Engineer: A tryptophan sits on one of the strands at this site, in a DUF4189 domain-containing protein from Cyanobacteriota. We start from a 90-residue minibinder.

Target: MLQKLFSKWVVVTALTLPLFGSVHVAKAQNTYGATAYSPTSDATGISWDHATEKEALNAAVAACNQQSGGANDCEPLTSNSNNCGAIAVGKGGAGAGWGDDKAAAEAQALAGCSELEGGSCKIQLSACNN

Starting binder: MSEFIKKLIKNKEKYKKIIGEIIEQKGKKFLVEVYKIDDNNKLITVKDLETGKEYAFFLRRKAGKVYLYYSPTPKDAFEVFLKIIKKVLQ

This is the structural model for those sequences.
């Protein structure tokens, strides 16, 4: 059967329906990242290259809690897909950002953070999805 | 847009609108609305009045800190958000 089906292209490629199906499944898989913040400790977390937004958020919170010195009060901030994320922390709190590259994500995080009281905003983490 | 932000936008009519302004940025007009979810949580929406597209920002206060949560937004809409944020933080 595949021999007849591929008579037009048997001389060209060794396409089988399973292999062809696998190769021609042109779904772009979204990859997700996220940021998280602890308001009591200023700990931060970042994640990237997760299959779902939920997984990315959970991973960022877990990473943040590991850095929180036992506070364990990290909450998710932003998520992003197929691009970069960043988080900035200052005296008054935190701002997160996203963008097509790290610089854009960091600029957005700093811009939001700089509106908070107390100033002293610095990028803590940034990462890009592949 | 994150699922958290999408849920807030879907439910925004349940919250008290405390600010509604038209802000002009680089020749474009945006409707900016601020909704109080509670004393510590606010939703900010920025609607591009030319395209009808709406963008959202979330502000949370906890433990003496403020932190901002927002979804991907065009630069002009983000700049409009930055203009209103000072009123939201007051």
């Amino acid at each position: 059967m595949l021999q007849k089906l591929f008579s037009k292209w048997v001389v060209v490629t060794a396409l089988t329906l399973p292999l062809f199906g696998s190769v021609h499944v042109a779904k772009a898989q979204n990859t997700y990242g996220a940021t998280a913040y602890s308001p009591t400790s200023d700990a931060t977390g970042i994640s990237w290259d997760h299959a779902t937004e939920k997984e990315a958020l959970n991973a960022a919170v877990a990473a943040c809690n590991q850095q929180s010195g036992g506070a364990n009060d990290c909450e998710p901030l932003t998520s992003n897909s197929n691009n970069c994320g960043a988080i900035a922390v200052g005296k008054g709190g935190a701002g997160a950002g996203w963008g097509d590259d790290k610089a854009a994500a960091e600029a957005q995080a700093l811009a939001g953070c700089s509106e908070l009281e107390g100033g002293s905003c610095k990028i803590q983490l940034s990462a890009c999805n592949n | 847009m994150s699922e958290f932000i999408k849920k807030l936008i879907k439910n925004k009519e349940k919250y008290k609108k405390i600010i509604g302004e038209i802000i002009e940025q680089k020749g474009k007009k945006f409707l900016v609305e601020v909704y109080k979810i509670d004393d510590n949580n606010k939703l900010i929406t920025v609607k591009d009045l030319e395209t009808g597209k709406e963008y959202a920002f979330f502000l949370r206060r906890k433990a003496g800190k403020v932190y901002l949560y927002y979804s991907p937004t065009p630069k002009d809409a983000f700049e409009v958000f930055l203009k209103i944020i000072k009123k939201v933080l007051q």

Analyst: That tryptophan is the target's W98. All structures and binding effects here are computed, and none has been tested experimentally. Mutations are always in the binder, and the residues they contact belong to the target.

Engineer: What about Y69W? Y69, on the binder's fifth strand, lies against P76 and L77.

Analyst: It is predicted to be harmless. Tryptophan keeps both contacts and hydrogen-bonds to the P76 backbone, but the larger ring brings no evident gain. The parent sequence stays.

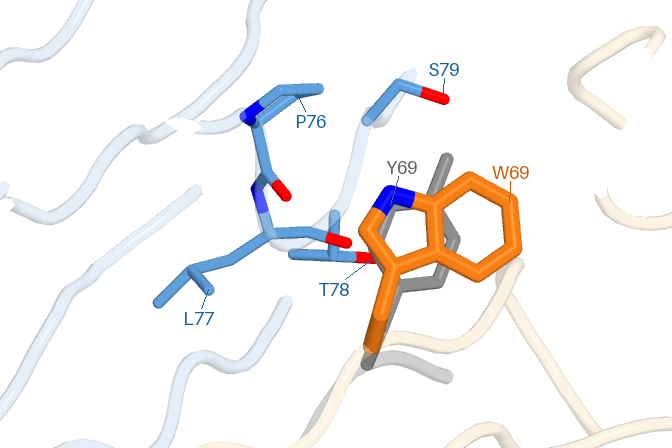
Y69W beside P76 and L77, with the old side chain gray, the new one orange and target residues blue. Throughout, dashed lines are the polar contacts of just the one model drawn; the description keeps to bonds found in a majority of the models.

Engineer: And K65Q? On the same strand, K65 lies along P39, G92 and G93 and forms a salt bridge with D42.

Analyst: It is predicted to diminish binding sharply and is dropped. The mutant cannot be placed reliably on the target, perhaps because neutral glutamine cannot replace the salt bridge.

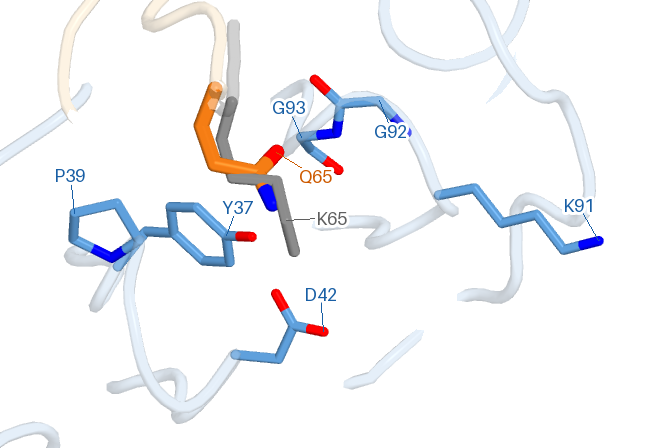
K65Q near P39, D42 and G93.

Engineer: Take S2L with Y67L. Loop residue S2 grazes E53, while strand residue Y67 contacts Y37, P39, L77 and A94 and hydrogen-bonds to E75.

Analyst: This is a better predicted binder and becomes the parent sequence. L2 reaches L57, and L67 gives up A94 and the hydrogen bond but keeps the other contacts. The binder's F78 also gains W98. Better nonpolar fit may explain it, though neither mutation is isolated.

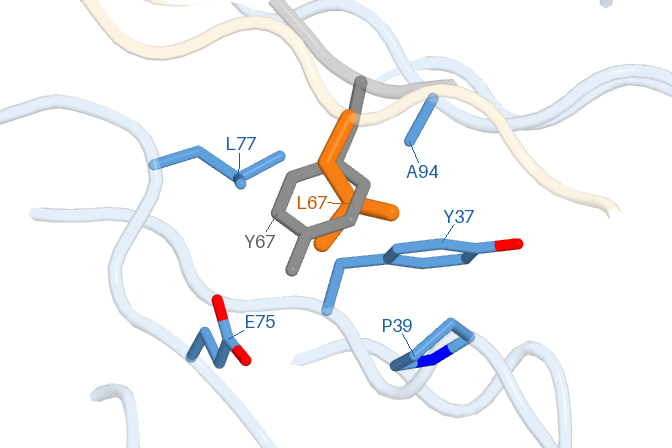
Y67L among Y37, P39, E75 and L77.

Engineer: Suppose we combine K65R with F78L. K65 pairs with D42, and F78, on the second helix, touches W98 and Q108.

Analyst: The pair is predicted to be very harmful and is discarded. Arginine keeps the salt bridge but loses G92, and leucine loses W98. Either could be responsible.

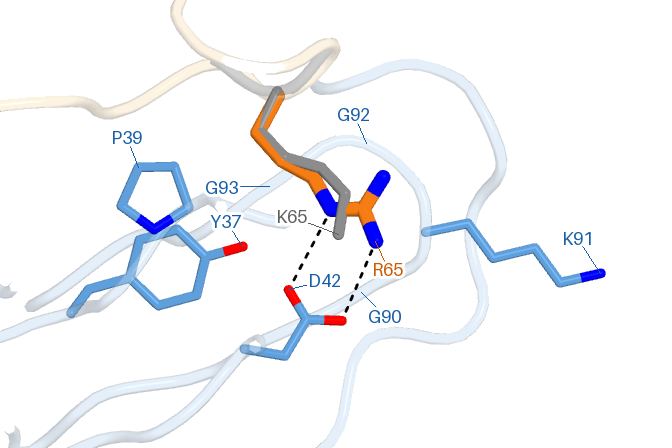
K65R near P39, D42 and G93.

Engineer: What does K65E do to the lysine that pairs with D42?

Analyst: It makes a far poorer predicted binder, so lysine stays. Glutamate hydrogen-bonds to Y37 but puts negative charge beside D42, probably turning attraction into repulsion.

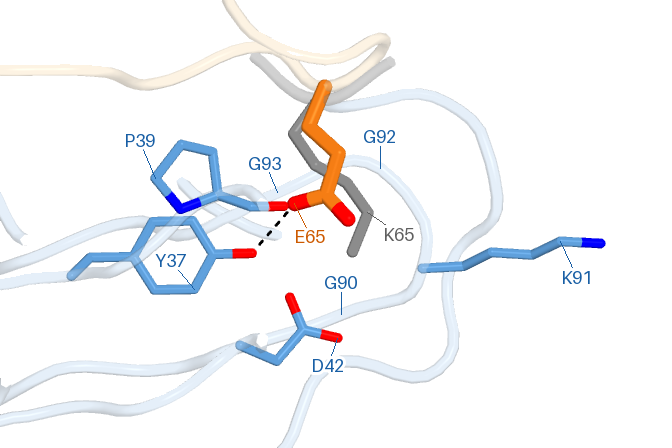
K65E near Y37 and D42.

Engineer: How about T73M with I85H? Loop residue T73 hardly reaches W98, and I85, on the second helix, rests against E115.

Analyst: Together they are predicted to diminish binding greatly, and neither is kept. Methionine meets W98 and histidine hydrogen-bonds to E115, but the binder's F78 loses W98 and its Y70 loses backbone pairing with L77. Those losses may outweigh the gains.

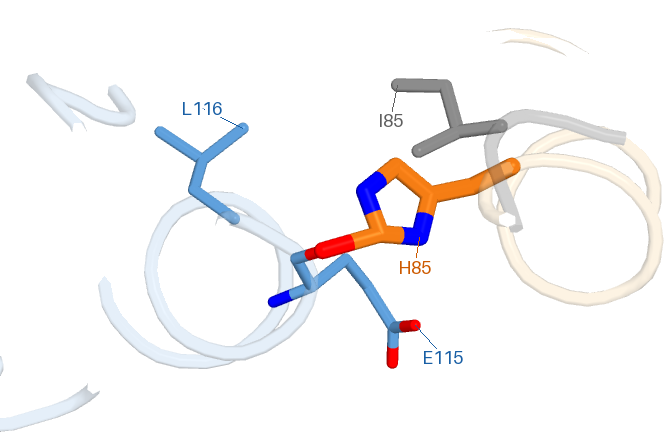
I85H beside E115 and L116.

Engineer: And K65T, where lysine spans P39, G92, G93 and D42?

Analyst: It is predicted to be very harmful, leaving the parent sequence unchanged. Threonine touches only G93, apparently lacking both the reach and the charge for this spot.

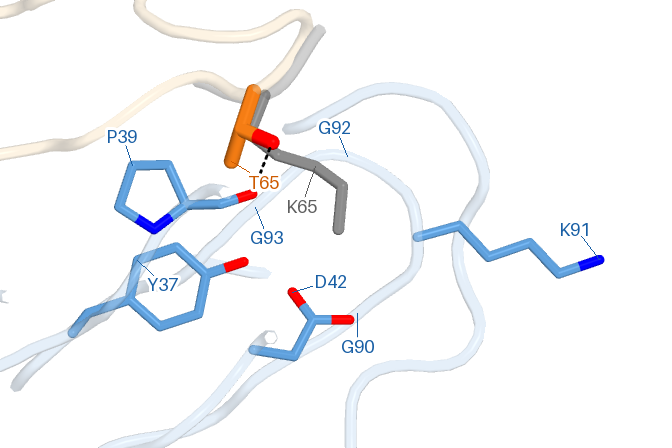
K65T near P39, D42 and G93.

Engineer: What about F78Y, at the helix position touching W98 and Q108?

Analyst: That is predicted to be harmless but is not adopted. Tyrosine hydrogen-bonds to the backbone of Q108 and G112 while losing W98, plausibly an even trade.

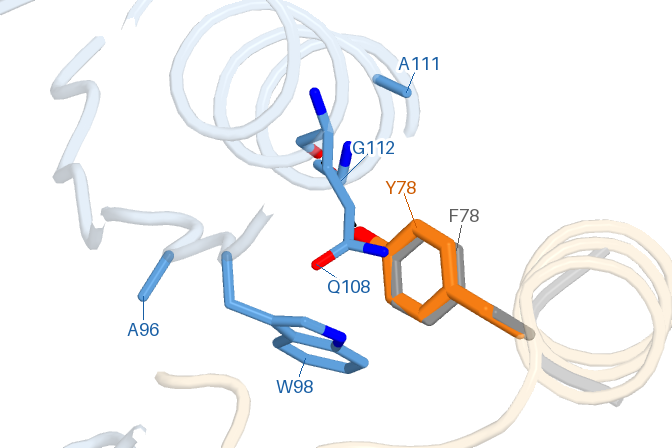
F78Y near W98, Q108 and G112.

Engineer: Consider L67F with K86I. L67 sits among Y37, P39, E75 and L77, and helix residue K86 only brushes E115.

Analyst: This mutant is a much poorer predicted binder and is set aside. Both positions keep their partners, although the binder's F78 loses W98. The contacts don't explain so large a drop.

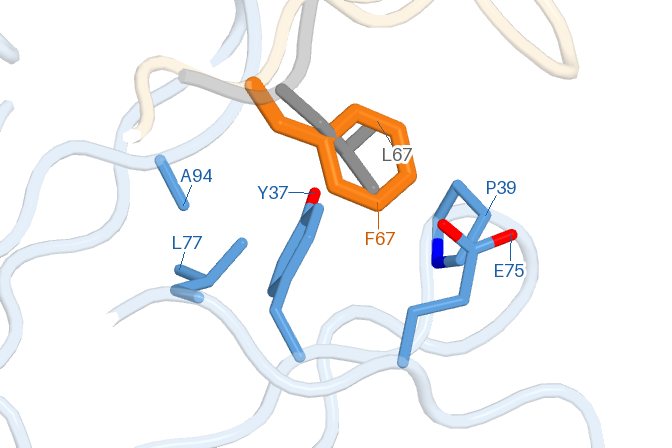
L67F among Y37, P39, E75 and L77.

Engineer: And R60K? R60, on the fourth strand, forms a salt bridge with E75.

Analyst: Predicted binding is essentially unchanged, and arginine stays. Lysine preserves the bridge, suggesting that either positive side chain serves.

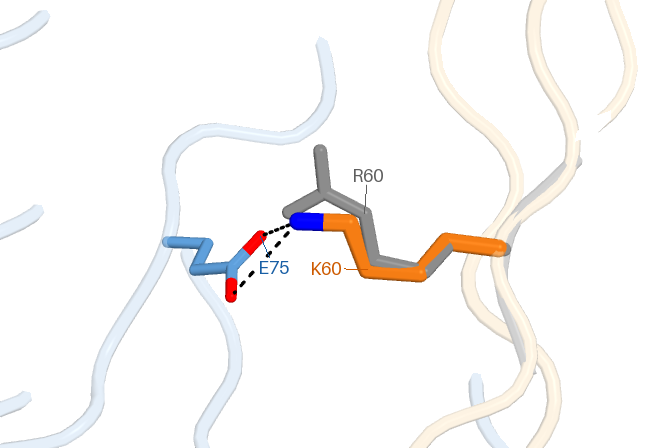
R60K beside E75.

Engineer: What happens with P72Q? This loop proline touches S79 and W98.

Analyst: It is predicted to boost binding and joins the parent sequence. Q72 pairs its backbone with S79, contacts N80 and W98, and hydrogen-bonds to N83 and the S81 backbone. The binder's Y70 and S71 also gain hydrogen bonds to S79. Unlike proline, glutamine has a backbone NH, which probably helps extend the strand pairing.

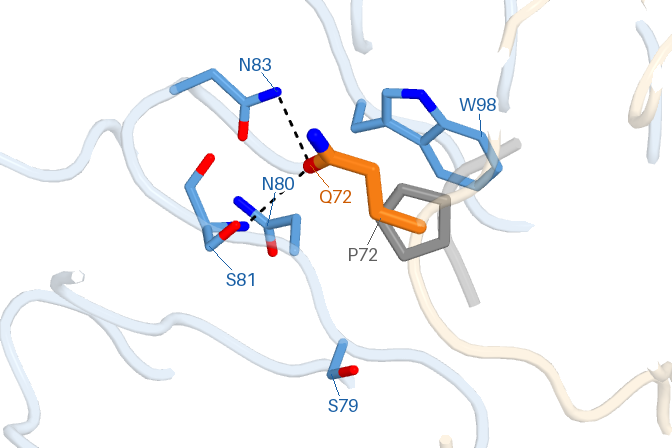
P72Q near S79, N80, S81, N83 and W98.

Engineer: How does Y70Q fare? Strand residue Y70 pairs with the backbone of L77 and S79, touches T78 and W98, and hydrogen-bonds to the A96 backbone.

Analyst: It is predicted to be harmless, and is not carried forward. Glutamine keeps the L77 and A96 bonds and adds one to Q108, perhaps offsetting the loss of T78, S79 and W98.

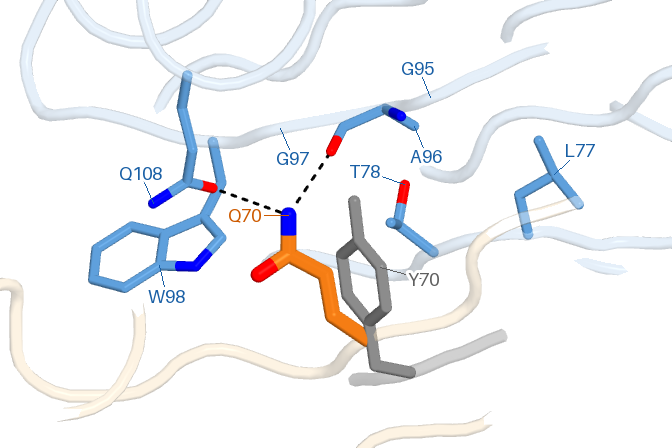
Y70Q near L77, A96, W98 and Q108.

Engineer: And Y69S together with Y70Q? Y69 now contacts E75, P76 and L77, and Y70 reaches from L77 to W98.

Analyst: Predicted binding holds about level, so the parent sequence stands. Serine hydrogen-bonds to the L77 backbone, and glutamine again bonds to A96 and Q108. Neither ring seems essential.

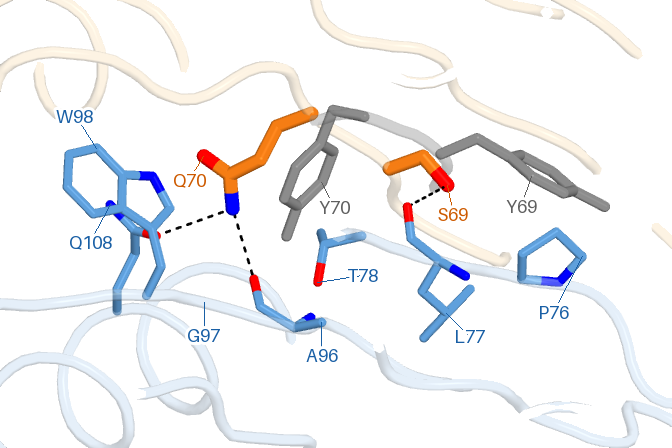
Y69S and Y70Q near P76, L77, A96 and Q108.

Engineer: What about S71P? This strand serine hydrogen-bonds to E53 and S79.

Analyst: It is predicted to be harmful and is dropped. Proline loses both bonds and merely skims W98, while the binder's Y70 loses its pairing with S79. The rigid ring probably fits this strand poorly.

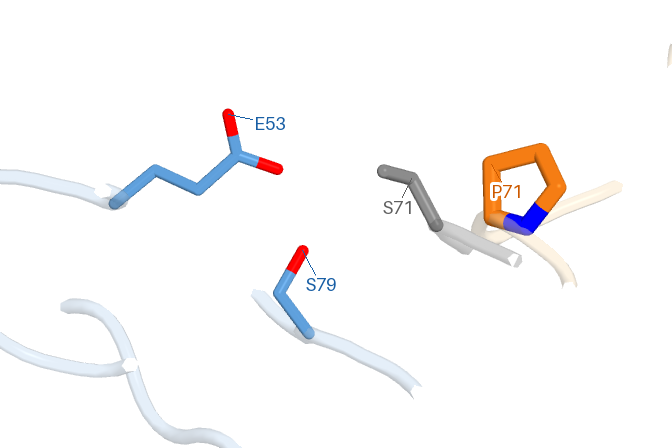
S71P near E53 and S79.

Engineer: Take L67F with Q72P. L67 contacts Y37, P39, E75 and L77, and Q72 engages S79, N80, S81, N83 and W98.

Analyst: The result is a far poorer predicted binder, and both are rejected. F67 has the same partners, but P72 retains only W98, and the neighboring bonds to S79 vanish. That likely undoes the earlier gain. Phenylalanine may contribute too, but it never appears alone.

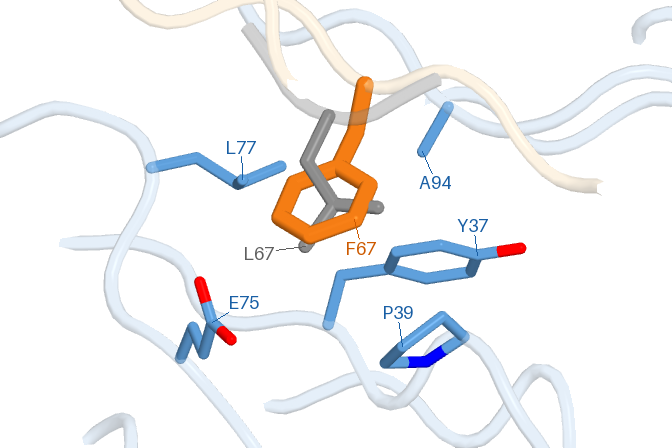
L67F beside Y37, P39, E75 and L77.

Engineer: And Y70F with I85L? Y70 touches L77, T78, S79 and W98 and bonds to the A96 backbone, while I85 meets E115.

Analyst: They are predicted to be helpful, and both are kept. Phenylalanine gives up only the A96 bond, and leucine still meets E115. Subtler packing may be responsible, but the contacts identify neither a cause nor which mutation matters.

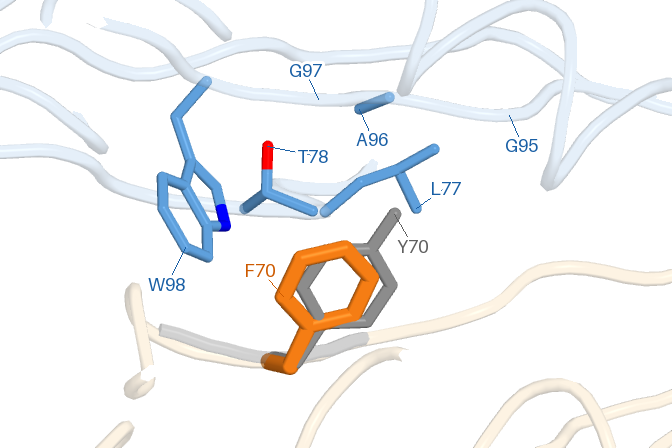
Y70F near L77, T78, A96 and W98.

Engineer: Which design is best overall?

Analyst: The one carrying S2L, Y67L, Y70F, P72Q and I85L. It is a far better predicted binder than the start, with a confidently modeled interface.

Final binder: MLEFIKKLIKNKEKYKKIIGEIIEQKGKKFLVEVYKIDDNNKLITVKDLETGKEYAFFLRRKAGKVLLYFSQTPKDAFEVFLKILKKVLQ

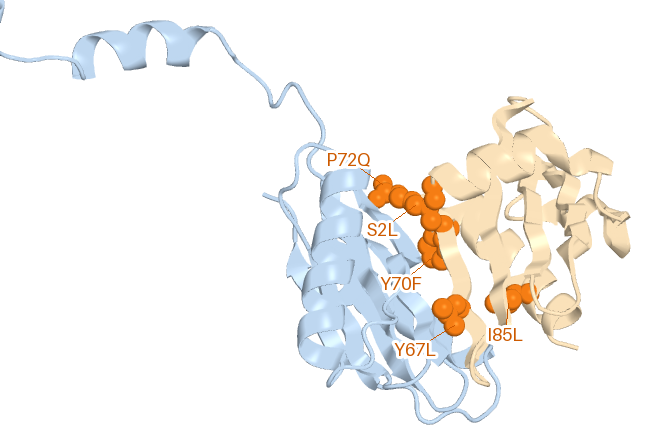
The final complex, with the target pale blue, the binder pale orange and side chains changed from the start as orange spheres.

Engineer: So what does this target want from a binder?

Analyst: The predictions favor a binder strand whose backbone pairs with the target's G92, L77 and S79. They favor lysine at binder position 65, reaching D42, and a positive side chain at 60, facing E75. Serine at 71 and glutamine at 72 supply hydrogen bonds around S79.

The best design also has leucine at 2 against L57, at 67 between Y37 and L77, and at 85 against E115, plus phenylalanine at 70 against W98, though each arrived with a second mutation. Positions 69 and 70 tolerate polar side chains, and 78 accepts phenylalanine or tyrosine.

The predictions argue against neutral or acidic residues at 65 and proline at 71 or 72. Arginine at 65 and phenylalanine at 67 warrant caution, as they appear only in paired mutants with much weaker predicted binding.